# Side-chain swaps in a nanobody against an eL8/eL30-family protein

The target is the ribosomal protein eL8/eL30/eS12/Gadd45 domain-containing protein from Tubulinosematidae.

Target sequence: MSEEQSSLNLALSQVFSVAKGHNQLVVGFRQVASILQREKPKFVCIAKDMESQANSILLALCKKSEIPVIYIETRKELASLAGKGGKIGVIALKDFVFATTGRSFISNLLKDMTLSNQ

Starting nanobody, numbered sequentially along the chain: QVQLVESGGGLVQAGGSLRLSCAASGFTSRILFAAWYRQAPGKEREWVAAIRLRNGTTRYADSVKGRFTISRDNAKNTVYLQMNSLKPEDTAVYYCNVIVRKNPWTLSLYWGQGTQVTVSA

Backbone model:
């Protein structure tokens, strides 16, 4: 019936929608930087056109806590994935909440980069 | 840096075939996942096909299933879209999209600039 999830954008849109409905989606530089110091979100999406100093700070925080980062081309695209207009520079997913095809897709990508954590 | 170069588009009659190529340069970065999208005038960009490079698993949109085949050539760091039995409604700009492992904890999404496919009746 439904197609298996097979596109990063569709997968992100699905998991962001579920996470947003359960308070597991964190949006914006200040809020994401704060939770990276206290929690271990499942991954962080950063827009490539985000201001370079903010990007450097977020990347350093993610590297320190070994949090996967997924770069998306633009802030407009990232906002659209979250079901919003405007521009969003960074989103953190705290928890997938449900087993979804989007969750499976992203989890497989994160496994494929697998974990040269040291 | 990764740079995507798409080729293989053009004008073809309905029922014909085209093979699109998406060559990635910057061989120090590993592609984990590749996809083709298309956008017709006045329409939103839509997903067409995808391949997971680790295991070669492929997926297709219903509109192209059985007609299009996505494949890869790891030696050339290139992804292909074989398009058979083309229809006028396949007319669009086709975009390559890849997910690259930049380092052990960073993935990055890249879009090609697109190649025009026009299918005449």
């Amino acid at each position: 019936m439904s197609e298996e999830q097979s596109s990063l954008n569709l997968a992100l849109s699905q998991v962001f929608s579920v996470a947003k409905g359960h308070n597991q989606l964190v949006v914006g530089f200040r809020q994401v930087a704060s939770i990276l110091q206290r929690e271990k979100p499942k991954f962080v999406c950063i827009a490539k056109d985000m201001e370079s100093q903010a990007n450097s700070i977020l990347l350093a925080l993610c590297k320190k806590s070994e949090i996967p980062v997924i770069y998306i081309e633009t802030r407009k695209e990232l906002a659209s994935l979250a079901g919003k207009g405007g521009k969003i520079g960074v989103i953190a997913l705290k928890d997938f909440v449900f087993a979804t095809t989007g969750r499976s897709f992203i989890s497989n990508l994160l496994k494929d980069m697998t974990l040269s954590n040291q | 840096q990764v740079q995507l170069v798409e080729s293989g588009g053009g004008l073809v009659q309905a029922g014909g075939s085209l093979r699109l190529s998406c060559a990635a340069s910057g061989f120090t970065s590993r592609i984990l996942f590749a996809a083709w999208y298309r956008q017709a005038p006045g329409k939103e960009r839509e997903w067409v096909a995808a391949i997971r490079l680790r295991n070669g698993t492929t997926r297709y949109a219903d509109s192209v299933k059985g007609r299009f085949t996505i494949s890869r050539d790891n030696a050339k760091n290139t992804v292909y879209l074989q398009m058979n039995s083309l229809k006028p409604e396949d007319t669009a700009v086709y975009y390559c999209n890849v997910i690259v492992r930049k380092n052990p904890w960073t993935l990055s999404l890249y879009w090609g600039q697109g190649t025009q496919v026009t299918v005449s009746a």

Every structure here is a computer model, and every binding effect is predicted from those models rather than measured.

## Leu107Tyr

In the nanobody's CDR3 loop, Leu107 forms backbone hydrogen bonds with target Val69 and Tyr71, while its side chain rests against Ile70, Leu109 and Met113. Is tyrosine here predicted to bind better, worse or the same?

Result: Far worse. The start remains the working design.

The variant cannot be placed reliably on the target. Tyrosine may be too bulky for this hydrophobic spot.

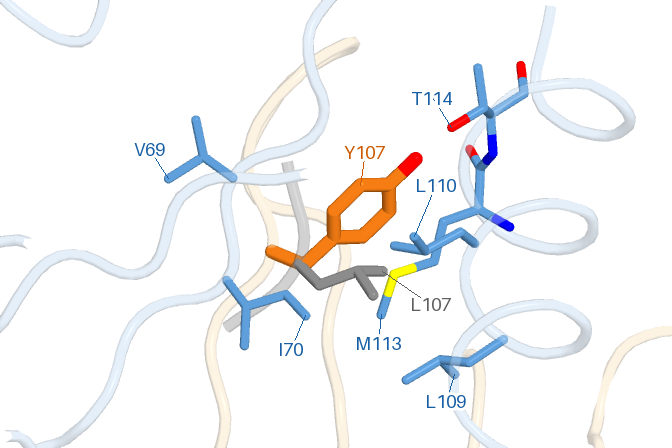
Leu107Tyr, with the old side chain gray, the new one orange, and target residues including Ile70, Leu109 and Met113 blue. These views use one predicted model apiece and draw its polar contacts as dashes; the description keeps to bonds found in a majority of the models.

## Leu107Ile

Isoleucine offers target Ile70, Leu109 and Met113 a side chain of the same size, branched differently. Should we expect a downgrade?

Result: No, essentially a lateral move in predicted binding. Leucine stays.

Ile107 keeps the same contacts, and binder Ile99 now reaches target Phe105. The site seems indifferent to this change in branching.

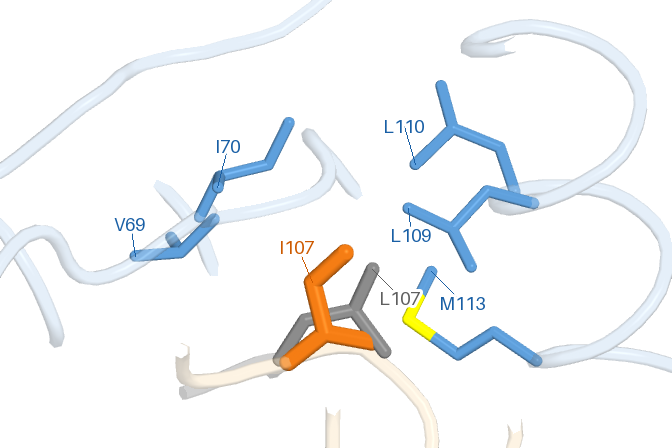
Leu107Ile beside target Val69, Ile70, Leu109 and Met113.

## Arg54Tyr + Ser108Arg + Tyr110Ile

Arg54, in CDR2, forms a salt bridge with target Asp112. In CDR3, Ser108 hydrogen-bonds to target Lys48, and Tyr110 grazes Lys48 and Glu73. What is the predicted effect of swapping all three?

Result: Negative. None is kept.

Tyr54 lies against target Asn108, Leu109 and Asp112, without the salt bridge. Arg108 touches target Tyr71 but brings its positive charge near Lys48, which loses its hydrogen bonds to the binder. Binder Leu32 also loses its contacts. Poorer charge matching is a plausible cause, though no single swap can be blamed.

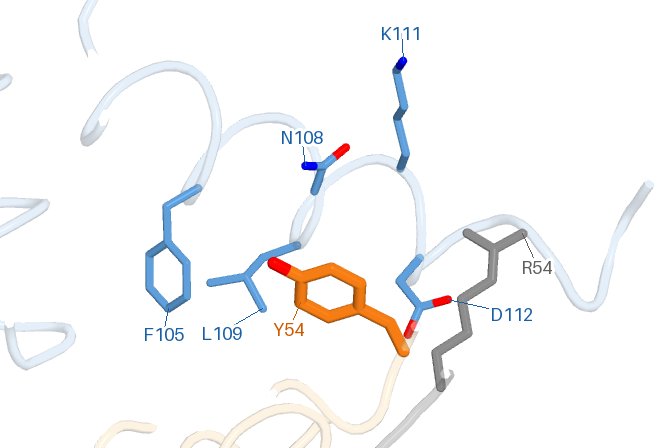
Arg54Tyr with target Asn108, Leu109 and Asp112.

## Leu32Thr + Arg101Tyr + Tyr110Ala

Leu32, in CDR1, touches target Asp112 and Met113. CDR3's Arg101 leans on Met113 and hydrogen-bonds to its backbone, while binder Tyr110 sits at the fringe. Is this design predicted to be better, worse or the same?

Result: Worse. The working design stands.

No dependable bound arrangement emerges, so contacts cannot explain the loss. A weaker hold around target Met113 is one possibility.

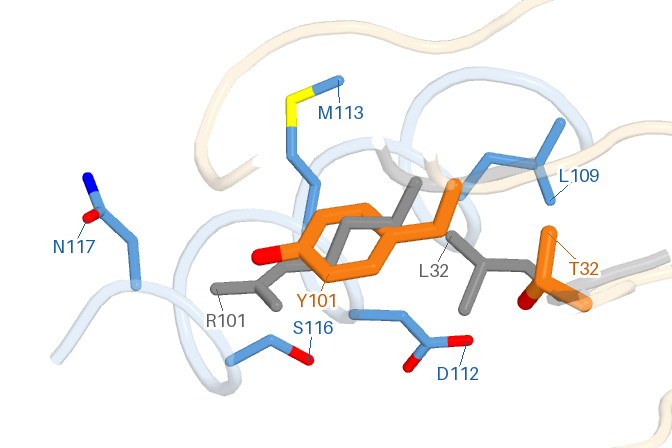
Arg101Tyr and Leu32Thr near target Asp112, Met113 and Asn117.

## Leu32Val

This swap shortens the binder leucine that meets target Asp112 and Met113, keeping it hydrophobic. Does the prediction count it as a downgrade?

Result: No, about level. Leucine is retained.

Val32 only brushes target Leu109, and binder Ile99 loses touch with that residue. Leu32's contacts apparently contribute little.

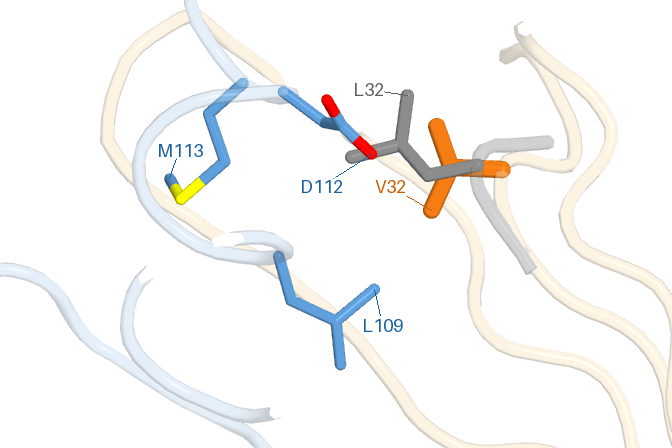
Leu32Val with target Leu109, Asp112 and Met113.

## Ala50His

Ala50, in CDR2, scarcely reaches target Ser6. What is the predicted effect of a larger, polar histidine?

Result: Neutral. Alanine stays.

His50 merely skims target Gln5 and Ser6. Binder Ile99 gains contact with target Phe105, while binder Arg59 and Trp111 no longer nestle against Glu4 and Glu73, respectively. These small shifts may cancel out.

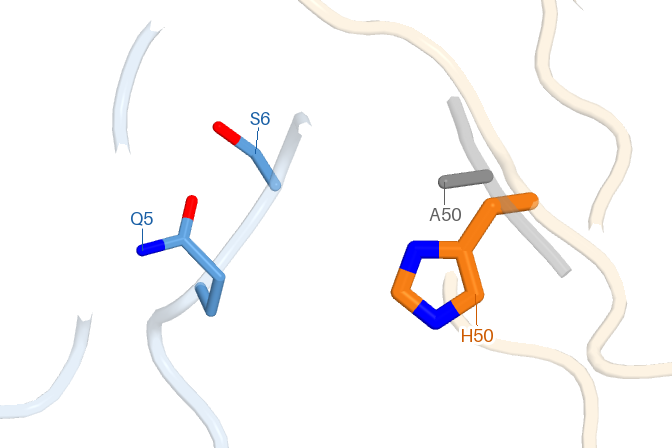
Ala50His next to target Gln5 and Ser6.

## Leu107Asn

Asparagine is close to leucine in size but presents an amide to target Ile70, Leu109 and Met113. Is modelled binding better, worse or the same?

Result: Far worse. The swap is dropped.

The model finds no convincing placement. Burying an amide among hydrophobic side chains probably costs hydrogen bonds to water that the target cannot replace.

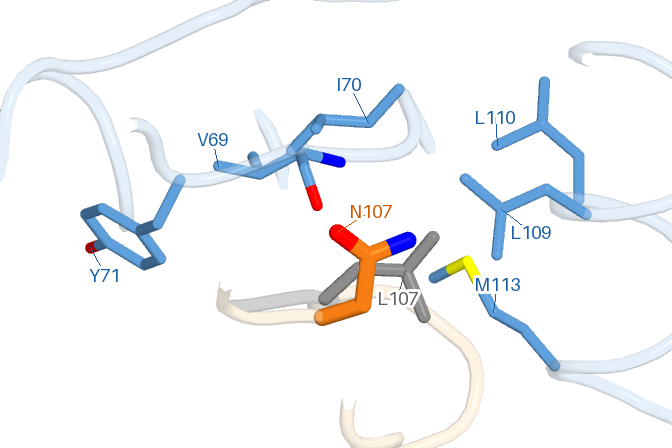
Leu107Asn among target Ile70, Leu109 and Met113.

## Phe33Pro

CDR1's Phe33 rests against another aromatic residue, target Phe105. Should proline here be considered a downgrade?

Result: Yes, a predicted downgrade. It is not carried forward.

How this variant would sit is uncertain. Proline removes the aromatic ring and constrains the backbone, and either change could matter.

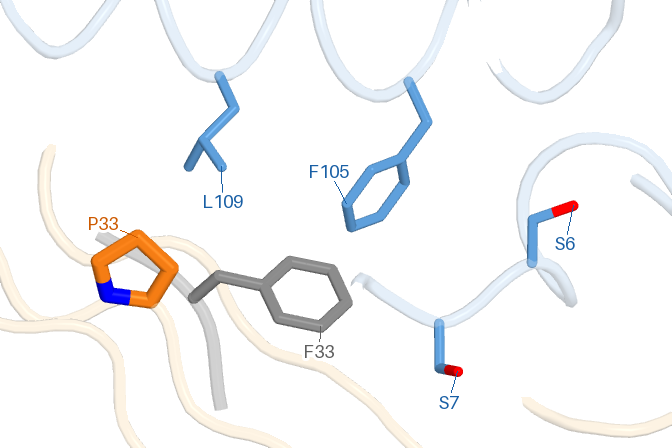
Phe33Pro with target Ser7, Phe105 and Leu109.

## Trp105Leu

Trp105, in CDR3, lies against target Lys63 and makes a backbone hydrogen bond with Val69. What does the smaller leucine do to predicted binding?

Result: The effect is positive. Trp105Leu joins the working design.

Leu105 keeps the backbone bond and touches target Glu66 instead. Binder Arg30 gains a hydrogen bond to target Asn117 and binder Ile99 meets target Phe105, although framework Trp111 lets go of target Glu73. Shedding the large ring may let the loops settle more comfortably.

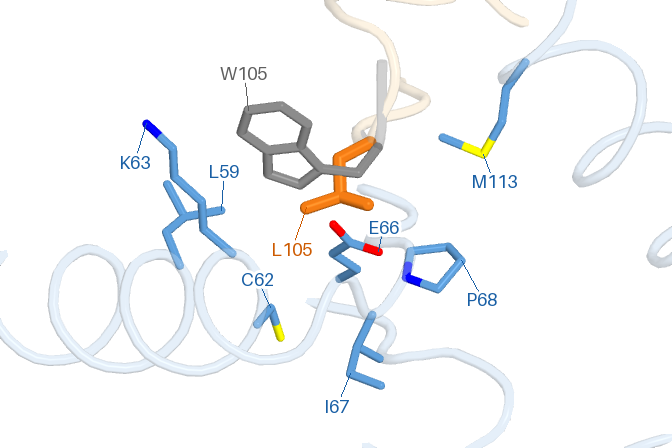
Trp105Leu near target Lys63, Glu66 and Pro68.

## Leu32Asn + Ile99Val + Leu107Ser

Three hydrophobic binder residues change together. Leu32 touches target Asp112 and Met113; Ile99, in CDR3, meets target Leu8, Phe105 and Leu109; and Leu107 sits against target Ile70 and Met113. Is the prediction better, worse or the same?

Result: Far worse. All three swaps are discarded.

There is no trustworthy complex to inspect. A polar residue at 107 is a suspect, given Leu107Asn, but this design does not isolate it.

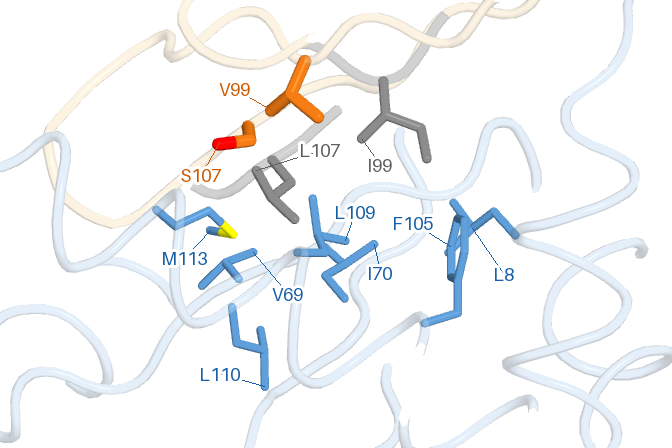
Leu107Ser and Ile99Val with target Leu8, Ile70, Phe105 and Met113.

## Ile99Leu

This swap moves a branch in the side chain touching target Leu8, Phe105 and Leu109. Is it a predicted step down from the working design?

Result: No, a step sideways. It is not adopted here.

Leu99 keeps target Leu8 and Leu109 but loses Phe105. Binder Phe33 and Trp111 gain contacts with target Ser7 and Glu77, while binder Arg30 and Leu32 give some up. The trade appears even.

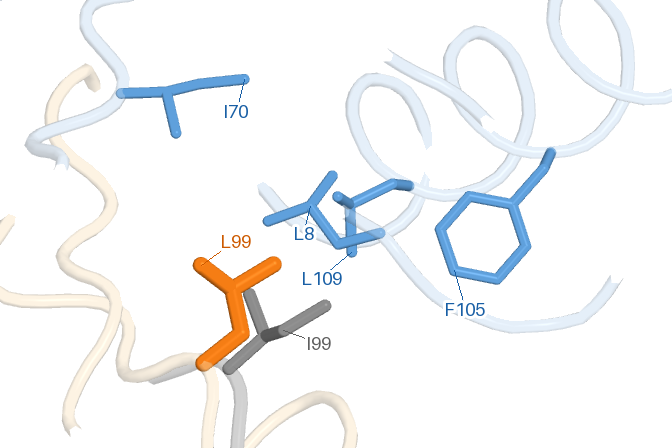
Ile99Leu beside target Leu8, Phe105 and Leu109.

## Leu107Ala

Binder Leu107 touches target Ile70 and Met113, with its backbone bonded to Val69 and Tyr71. What is the predicted effect of trimming its side chain to a methyl group?

Result: Strongly positive. The working design now carries Trp105Leu + Leu107Ala.

Ala107 gives up Ile70 but keeps Met113 and the backbone bonds. In CDR1, Leu32 and Phe33 both gain contact with target Leu109, and Phe33 also reaches Asn108. A smaller residue that is still nonpolar may let the nanobody sit closer against this target helix.

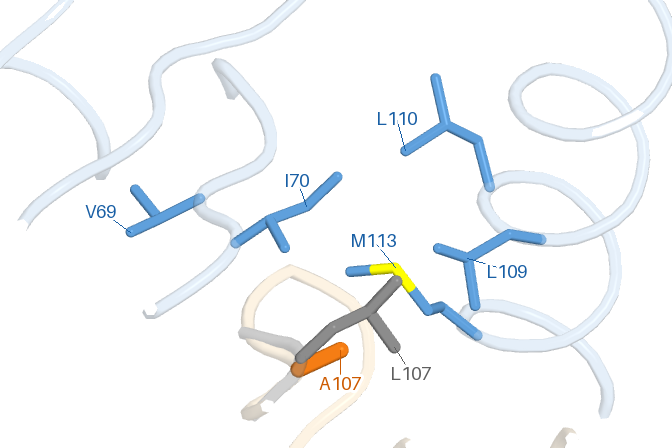
Leu107Ala with target Val69, Ile70, Leu109 and Met113.

## Arg30Leu + Leu105Ile + Tyr110His

CDR1's Arg30 now hydrogen-bonds to the backbone of target Asp112 and Leu115 and touches Asn117. Binder Leu105 meets target Glu66, and binder Tyr110 lightly brushes Lys48 and Glu73. Should we expect better, worse or the same binding after these swaps?

Result: Worse, by prediction. The working design is unchanged.

Leu30 still touches Asn117 but loses the hydrogen bonds. Ile105 shifts to target Lys63, and His110 hydrogen-bonds to Lys48. Losing arginine's bonds may outweigh that gain, though the effects cannot be separated.

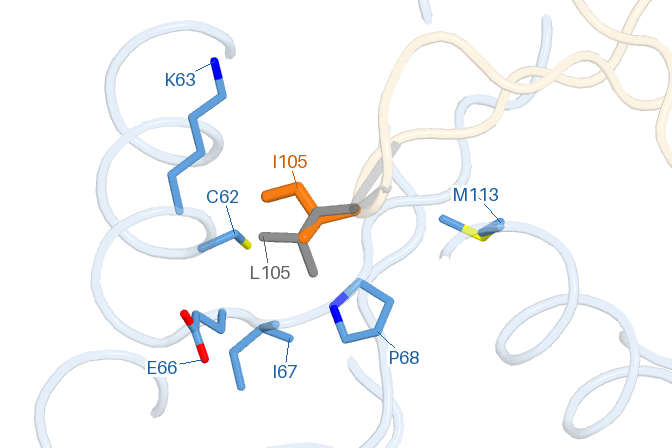
Leu105Ile near target Lys63, Glu66 and Pro68.

## Phe33Tyr + Arg54Ser + Ile99Leu

Binder Phe33 contacts target Phe105, Asn108 and Leu109. Binder Arg54 forms its salt bridge with Asp112 and touches Leu115, but also lies near the target's positive Lys111. Binder Ile99 meets target Leu8, Phe105 and Leu109. Is changing all three a downgrade?

Result: No, a predicted upgrade. All three enter the working design.

Tyr33 hydrogen-bonds to the backbone of target Leu8 and fits against Ser7, Leu8, Phe105 and Leu109. Ser54 hydrogen-bonds to Asp112 without placing a charge near Lys111, and Leu99 retains only Leu8. Since Ile99Leu alone is neutral in an earlier background, the new hydrogen bonds and reduced repulsion are likelier explanations, but the credit belongs to the set.

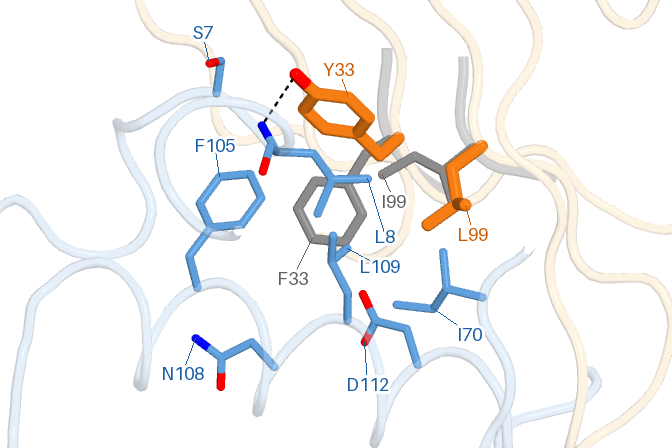
Phe33Tyr and Ile99Leu among target Ser7, Leu8, Phe105 and Leu109.

## Arg52Asn

CDR2's Arg52 lies along target Asn108 and forms a salt bridge with Asp112. What is the computed effect of a shorter, uncharged asparagine?

Result: Negative. Arginine stays.

Asn52 makes no lasting contact with the target, and binder Leu32 and Tyr33 lose target Met113 and Leu109, respectively. Arginine's reach and charge probably help hold this helix against the nanobody.

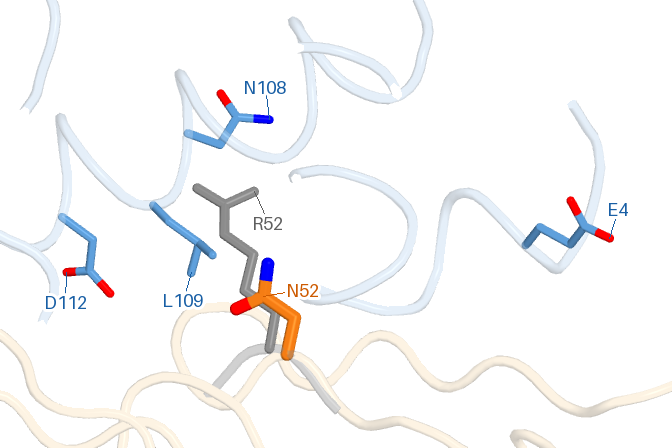
Arg52Asn with target Asn108, Leu109 and Asp112.

## Asn97Asp

Asn97, in CDR3, makes only glancing contact with target Asn9. Aspartate has a similar shape but a negative charge. Would that count as a downgrade?

Result: Yes, predicted binding falls. Asparagine is kept.

Asp97 grazes Asn9 just as before, so the contacts do not explain the result. An unpaired charge near the interface might be costly.

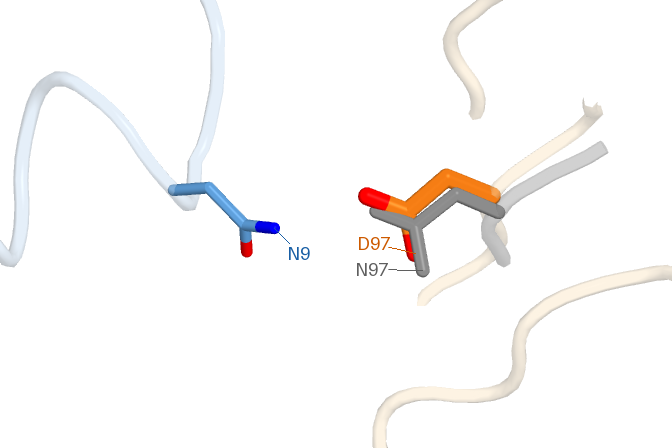
Asn97Asp beside target Asn9.

## Leu105Gln

Binder Leu105 touches target Glu66 and shares a backbone hydrogen bond with Val69. Is polar glutamine predicted to be better, worse or the same?

Result: About the same. Leucine remains.

Gln105 keeps the Val69 bond, hydrogen-bonds to the backbone of target Cys62 and Ile67, and rests against Lys63 and Ile67. The added bonds may only repay the cost of taking the amide out of water.

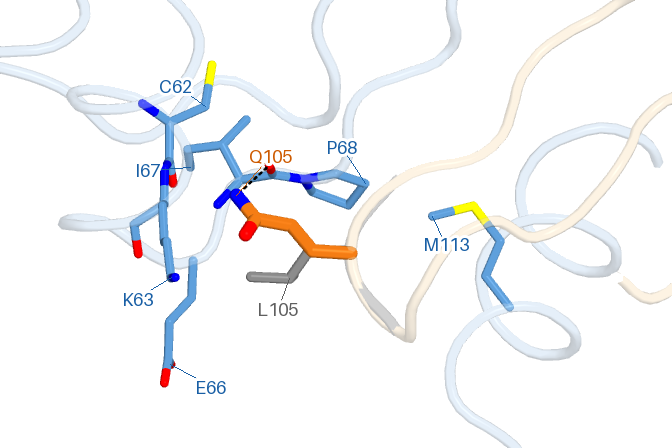
Leu105Gln with target Cys62, Lys63, Glu66 and Ile67.

## What this target wants from a binder

The best design overall carries Phe33Tyr + Arg54Ser + Ile99Leu + Trp105Leu + Leu107Ala. It is predicted to bind far better than the start, and its interface is modelled with confidence.

Final sequence: QVQLVESGGGLVQAGGSLRLSCAASGFTSRILYAAWYRQAPGKEREWVAAIRLSNGTTRYADSVKGRFTISRDNAKNTVYLQMNSLKPEDTAVYYCNVLVRKNPLTASLYWGQGTQVTVSA

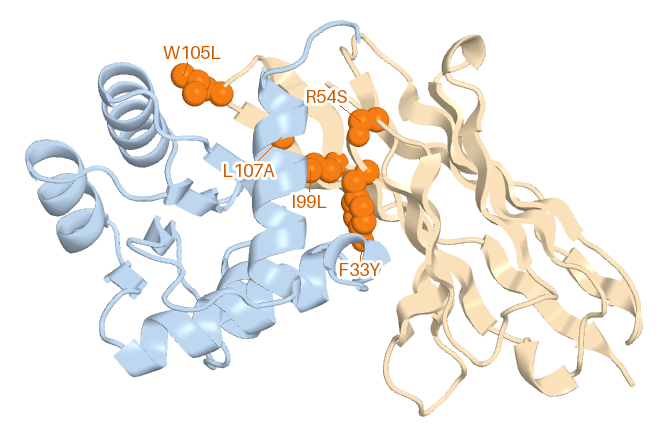
The final complex, with the target pale blue, the binder pale orange, and side chains that differ from the start as orange spheres.

The predictions favor a CDR3 that pairs with the target's strand, using the backbone of binder residues 105, 107 and 109 to bond with target Val69 and Tyr71. Position 107 does best with a small, nonpolar side chain: alanine beats leucine, which isoleucine only matches. Position 105 is less particular about polarity, with leucine ahead of tryptophan and glutamine level with leucine.

Along the target's Phe105 to Met113 helix, the favored design has an aromatic residue at binder position 33, where tyrosine also bonds to the backbone of target Leu8. It meets target Asp112 with a long, positive Arg52 and a small, polar Ser54, although Tyr33 and Ser54 are supported only as part of a combination. Binder position 99 accepts isoleucine or leucine against target Leu8. Binder Arg101 and Ser108 keep their hydrogen bonds to target Met113 and Lys48, but neither is tested alone.

The predictions argue against bulky or polar residues at binder position 107, proline at 33, aspartate at 97 and giving up the Arg52 salt bridge. More tentatively, they favor keeping positive charge away from target Lys48 and Lys111.